Side-chain changes in a minibinder against a DUF1018 domain-containing protein

The starting design is a 71-residue minibinder that lays two helices and a loop across a largely loop-built surface of a DUF1018 domain-containing protein. All structures and binding effects here are computed predictions, not measurements.

Target sequence: MISTRQLKILQSLLVRRFNDREARLAFLSSLVCRELGSSKELTEDEAFKVLDWLGYNYSNEAYFDSHSTQHLSILAKCHELGWVHEATPRIPDLQRLGRWLLSKKCPVQKPLKEMTSKEVSKVIGALEKIIEKRYEKK

Starting sequence: SPKELFEKYMKDLKKLVEKYQKLKKEGKEDSEEAKKIKASLISIMQEFKGGFDGGIESFEKVEEKLKKAKQ

The two are predicted to dock like this:
């Protein structure tokens, strides 16, 4: 199901484009090819399709503090995961990190800069588990 | 360390800017290679803009080079 964070972003973007609730629901229903009584009825995957169509900049979720060793550790883990730009493979792809932060695979669904140190530690731990799984299969 | 890795990101970004500027100077700014580099530079600079409190001068210098290289 759609996360609270996805819903907040999606509603903010839709209000800018459509004047009323019926128009917003008609648009969503058309885009996902089924009738919706509420935006809360969207699946996580449908919510990503809507955000992609609306042109959401996922790096908004991944803005980091360069003075935070925890934030920089997350960037290093993106590099280990291969979440990098093709043109310069050492540089982390923050669009990809931001999309993951927004997903239910991440233990905390809020912008990285809004997380407490404890919440950031949970995110680091989750990324470490993904890295461990890659070494087991690759 | 993470700080050293971040400084390497900035060094690599500067190298990518220089590569684009070389292609533009050679009249190859419309090539597929130049187009891909330009798109990557724009994306990276937007992505990292929020994180450069401690490195703002370095980021601003990269932005200046990119502005001079734009159409």
């Amino acid at each position: 199901m759609i996360s609270t964070r996805q819903l907040k972003i999606l509603q903010s973007l839709l209000v800018r484009r459509f004047n009323d609730r019926e128009a917003r629901l008609a648009f969503l229903s058309s885009l996902v090819c089924r009738e919706l009584g509420s935006s809360k009825e969207l699946t996580e995957d449908e919510a990503f399709k809507v955000l992609d169509w609306l042109g959401y900049n996922y790096s908004n979720e991944a803005y980091f503090d360069s003075h935070s060793t925890q934030h920089l550790s997350i960037l290093a883990k993106c590099h280990e995961l291969g979440w990098v730009h093709e043109a310069t493979p050492r540089i982390p792809d923050l669009q990809r990190l931001g999309r993951w932060l927004l997903s239910k695979k991440c233990p905390v669904q809020k912008p990285l800069k809004e997380m407490t140190s404890k919440e950031v530690s949970k995110v680091i731990g989750a990324l470490e588990k993904i890295i461990e799984k890659r070494y087991e299969k690759k | 360390s993470p700080k050293e890795l971040f400084e390497k990101y900035m060094k690599d970004l500067k190298k990518l800017v220089e590569k684009y500027q070389k292609l533009k100077k050679e009249g190859k700014e419309d090539s597929e290679e130049a187009k891909k580099i330009k798109a990557s530079l724009i994306s990276i600079m937007q992505e990292f803009k929020g994180g450069f409190d401690g490195g703002i001068e370095s980021f601003e210098k990269v932005e200046e080079k990119l502005k001079k290289a734009k159409q």

On the binder's first helix, Phe6 rests against target Phe64, Ser66 and Leu72, Tyr9 covers target Leu75, Arg90, Ile91 and Pro92, and Asp12 forms a salt bridge with target Arg90. The second helix brings Ile44, Glu47 and Phe48 to the surface around target His85, Ile91 and Leu94. Each candidate carries binder mutations and is compared with the parent sequence, the best design so far.

The thing to know about Lys11Asn with Gly51Val is that the pair strengthens the predicted interaction. Position 11 has no stable target contact before or after. In the loop, Gly51 made backbone hydrogen bonds to target Phe64 and Ser66, whereas valine packs against Phe64. That nonpolar contact may be the benefit, though neither mutation is tested alone. Both enter the parent sequence.

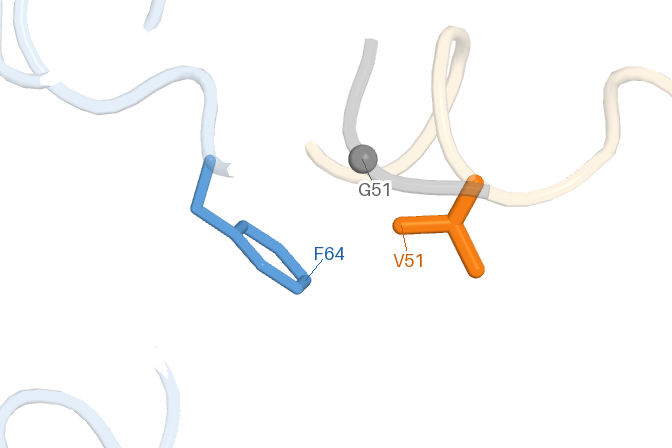
Gly51Val beside target Phe64, with the old residue in gray, the new one in orange and the target in blue. Throughout, dashed lines are the polar contacts of just the one model drawn; some don't hold up in repeat predictions, and the text doesn't count them.

In this model, Lys3Ser with Glu47Asp appears to leave the binder worse at binding. Lys3 only grazed target Leu72, but Glu47 hydrogen-bonded to target His85 and the Leu94 backbone. Aspartate is one carbon shorter and may not reach them, although the candidate has no reliable pose to check.

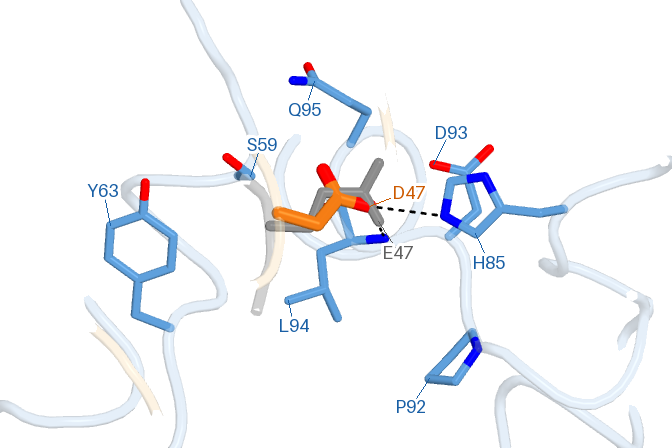
Glu47Asp among target Ser59, His85, Asp93 and Leu94.

The binder is changed by Pro2Tyr and Gln46Thr, and predicted binding suffers. Pro2 lay against target Leu72 and Ser73, while Gln46 only brushed the target. The new placement is uncertain, so the contacts cannot say which mutation is responsible.

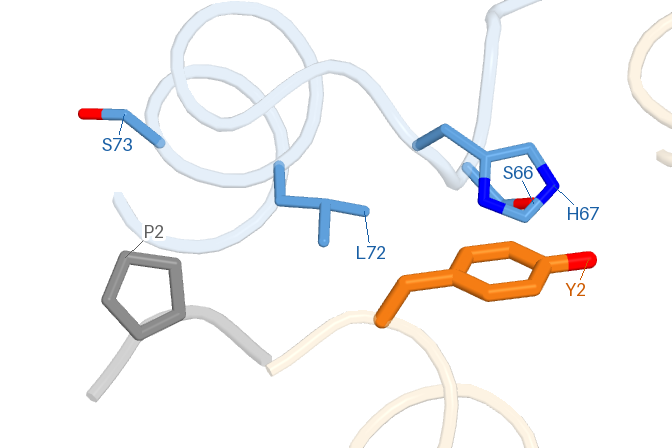
Pro2Tyr overlaid on the parent's pose, near target Leu72 and Ser73.

For the binder carrying Leu13Arg, modelled association is strongly disfavored relative to the parent sequence. This first-helix leucine hardly reached target Ile91, and the candidate cannot be placed confidently. Lost contact explains little, but a long, charged side chain may fit badly beside that nonpolar residue.

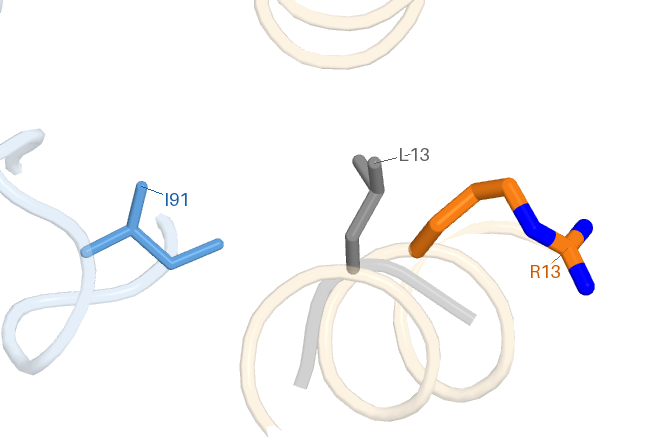
Leu13Arg overlaid on the parent's pose, beside target Ile91.

Bottom line on Ile44Gln, Gln46Glu and Glu47Asn: much poorer predicted binding. No dependable pose emerges. Ile44 packed against target His85 and Ile91, so a polar replacement, together with a shorter side chain at 47, plausibly undermines the second helix's hold.

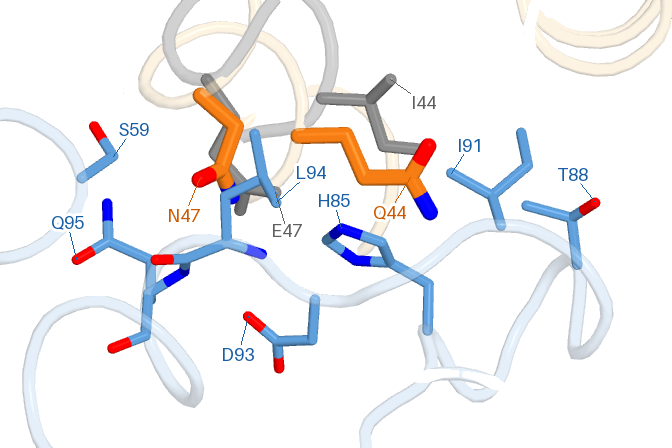
Glu47Asn and Ile44Gln overlaid on the parent's pose, with target His85, Ile91 and Leu94.

Phe48Met on the target: probable impairment, by prediction. The binder's ring nestled among target Phe64, Ile91, Pro92 and Leu94. Methionine is also nonpolar, but its flexible chain may fill that space less well than a broad ring. Its own contacts are unresolved.

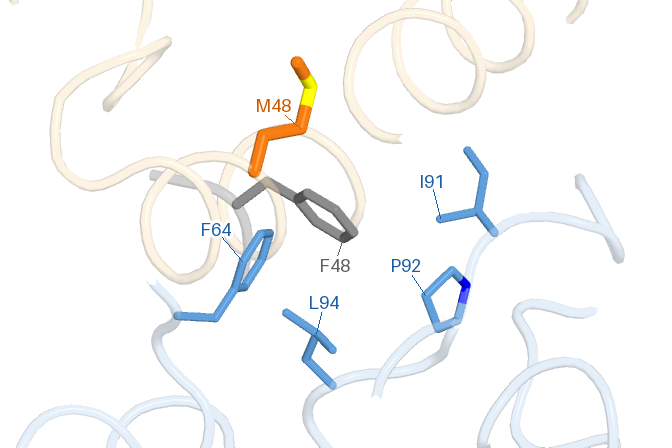
Phe48Met overlaid on the parent's pose, among target Phe64, Ile91, Pro92 and Leu94.

The thing to know about Glu47Asn with Ile56Lys is that they greatly weaken the computed interaction. Binder loop residue Ile56 had no lasting target contact, and the candidate's pose is uncertain. Shortening residue 47 may again cost its hydrogen bonds, though lysine could also disturb the binder's loop.

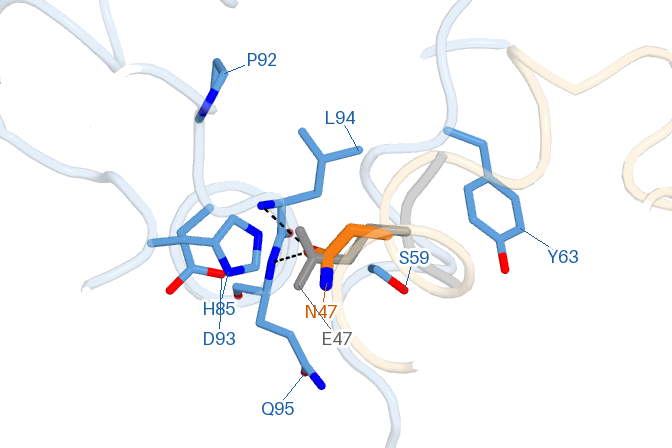
Glu47Asn with target Ser59, His85, Asp93 and Leu94.

In this model, Ile44Met appears to leave the binder far worse at binding. There is no trustworthy pose to inspect. Since methionine keeps the position nonpolar, the result suggests that target His85 and Ile91 suit isoleucine's compact, branched shape, which the earlier glutamine also lacks.

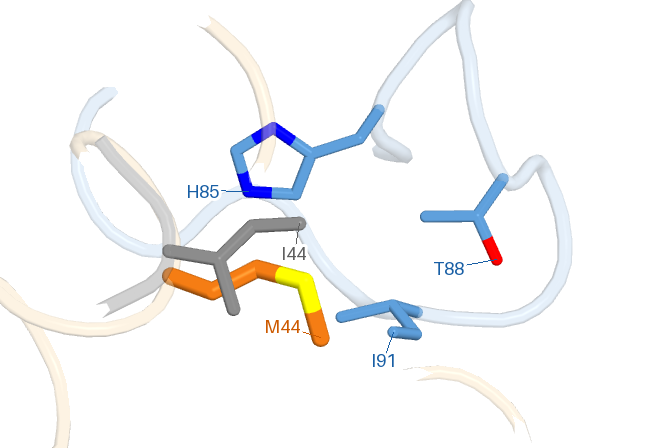
Ile44Met overlaid on the parent's pose, near target His85, Thr88 and Ile91.

The binder is changed by Phe6Tyr, Tyr9Ile and Glu47Gln, with essentially no net effect on predicted binding. Tyr6 keeps the old ring's partners. Ile9 retains target Arg90, Ile91 and Pro92 but loses the packing and hydrogen bond to Leu75. Gln47 preserves the bonds to target His85 and Leu94, and hydrogen-bonds to Asp93 where glutamate faced a like charge. Length may therefore matter more than charge at 47, although gains and losses could be cancelling. The parent sequence stays.

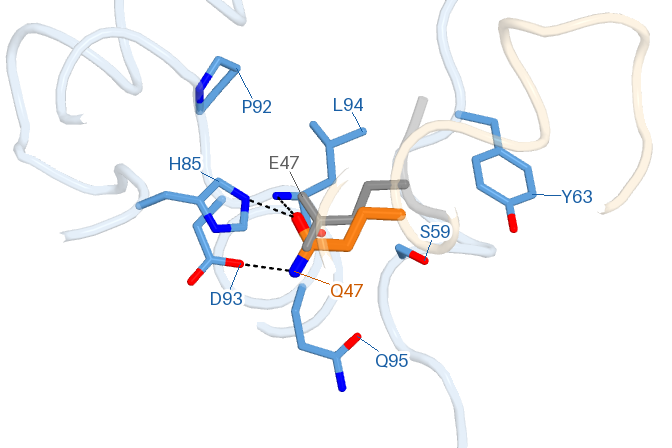
Glu47Gln with target His85, Asp93 and Leu94.

For the binder carrying Tyr9Arg, predicted association is heavily disfavored. Tyrosine covered target Arg90, Ile91 and Pro92 and bonded to the Leu75 backbone. Arginine's placement is unclear, but unlike isoleucine it would bring positive charge toward Arg90, a plausible source of repulsion.

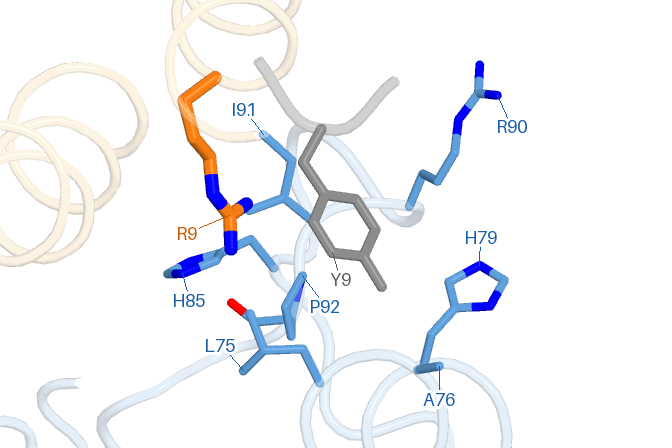
Tyr9Arg overlaid on the parent's pose, with target Leu75, Arg90, Ile91 and Pro92.

Bottom line on Pro2Phe with Tyr9Phe: poorer computed binding. The pose is unreliable. Phenylalanine lacks the hydroxyl for bonding to target Leu75, yet the Ile9 candidate lost that bond without a net penalty. A bulky ring replacing Pro2 beside target Leu72 is another suspect, as with Pro2Tyr.

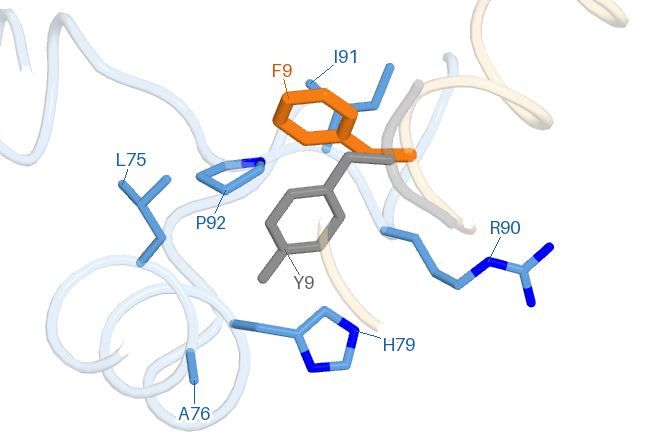
Tyr9Phe near target Leu75, Arg90, Ile91 and Pro92.

Phe6Ile, Lys8Glu and Lys15Glu on the target: a large predicted improvement. Ile6 keeps target Phe64 and Ser66 and gives up Leu72, which binder Leu5 now touches. Lys8 sat close to the like charge of target Arg90. Neither new glutamate makes a persistent contact here, so reduced repulsion is a reasonable inference, but it cannot be separated from the repacking. All three join the parent sequence.

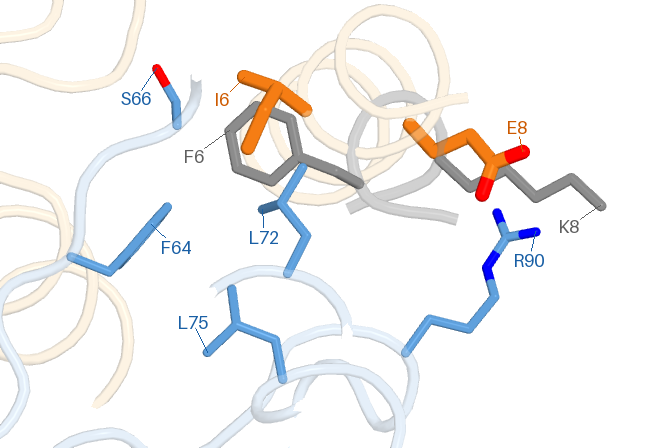
Phe6Ile and Lys8Glu with target Phe64, Ser66, Leu72 and Arg90.

The thing to know about Tyr9Trp, Glu47Gln and Phe48Leu is that together they sharply weaken the modelled interaction. Trp9 keeps target Ile91 and Pro92 and adds Phe64, while Gln47 still bonds to target His85 and Leu94. Leu48, however, holds none of the old ring's contacts, and binder Ile6 loses target Phe64. The missing ring is a likely contributor, consistent with Phe48Met.

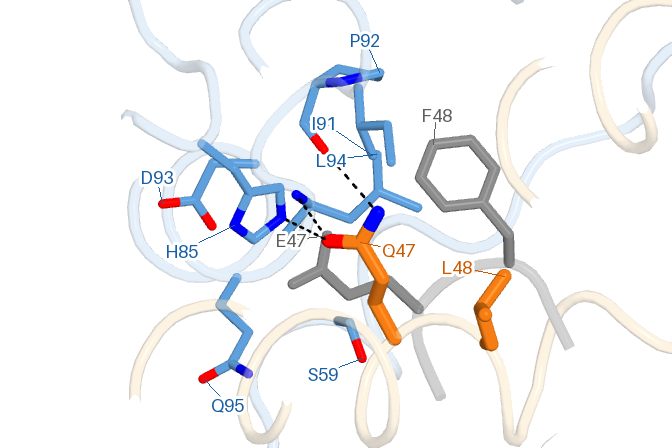
Glu47Gln and Phe48Leu with target His85, Ile91, Pro92 and Leu94.

In this model, Ser43Glu appears to make binding worse. The second-helix serine only skimmed target His85 and Gln95. Glutamate packs against His85 but approaches target Asp93, and the like charges probably cost more than the packing returns.

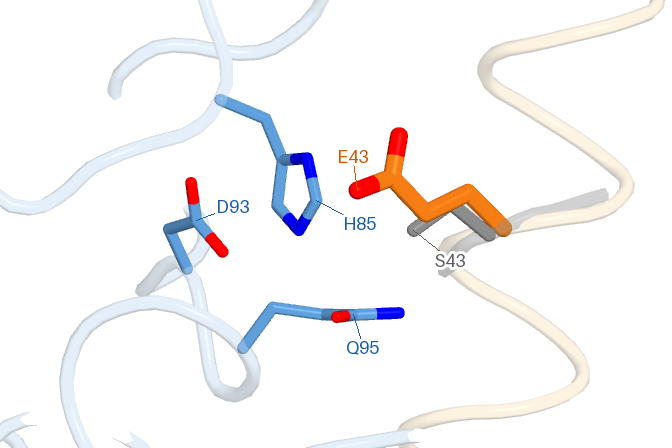
Ser43Glu near target His85, Asp93 and Gln95.

The binder is changed by Val51Ile, and expected binding stays about the same. Both branched side chains rest on target Phe64, and the extra carbon finds no new partner. Valine is kept.

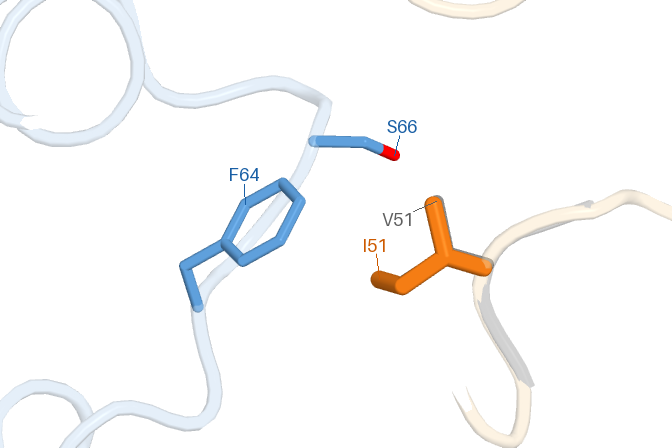
Val51Ile beside target Phe64 and Ser66.

For the binder carrying Asp12Ala, predicted association is favored over the parent sequence. Alanine gives up the salt bridge to target Arg90 but still packs against it and Ile91. Binder Glu15 now bridges to Arg90, and binder Tyr9 packs against it too. The small, helix-friendly residue may let the arginine settle among these other partners. The mutation is kept.

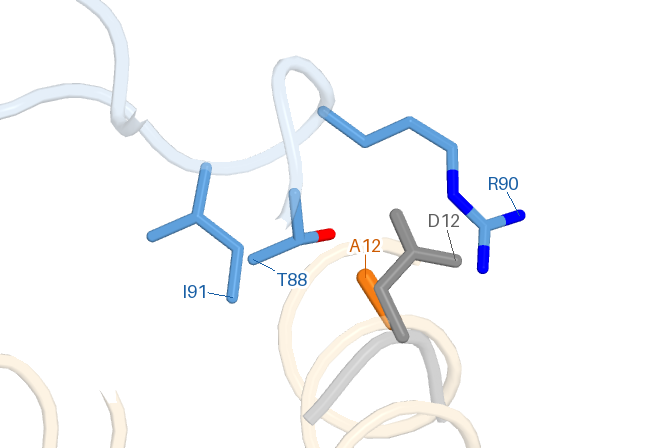
Asp12Ala with target Thr88, Arg90 and Ile91.

The best design overall carries Phe6Ile, Lys8Glu, Lys11Asn, Asp12Ala, Lys15Glu and Gly51Val, and is predicted to bind far better than the start. In its confidently modelled interface, both Glu8 and Glu15 form salt bridges with target Arg90.

Final sequence: SPKELIEEYMNALKELVEKYQKLKKEGKEDSEEAKKIKASLISIMQEFKGVFDGGIESFEKVEEKLKKAKQ

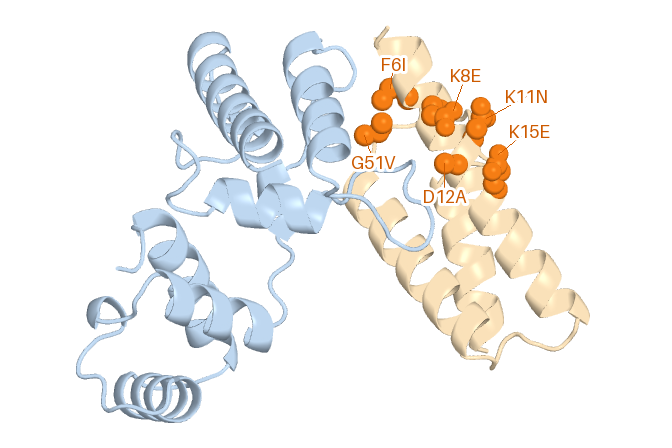
The final complex, with the target in pale blue, the binder in pale orange and side chains changed from the start as orange spheres.

The predictions favor a binder with branched Ile44 against target His85 and Ile91, and aromatic Phe48 among target Phe64, Ile91, Pro92 and Leu94. Position 47 seems to need the reach of glutamate or glutamine to hydrogen-bond with target His85 and Leu94. Around target Arg90, they favor an uncharged packing residue at binder position 9 and alanine at 12. Glutamates at 8 and 15, and branched nonpolar residues at 6 and 51 against target Phe64, are supported as parts of combined changes. They disfavor arginine at 9 or 13, glutamate at 43, methionine at 44 or 48 and, less certainly, aromatic rings at 2 or shorter side chains at 47.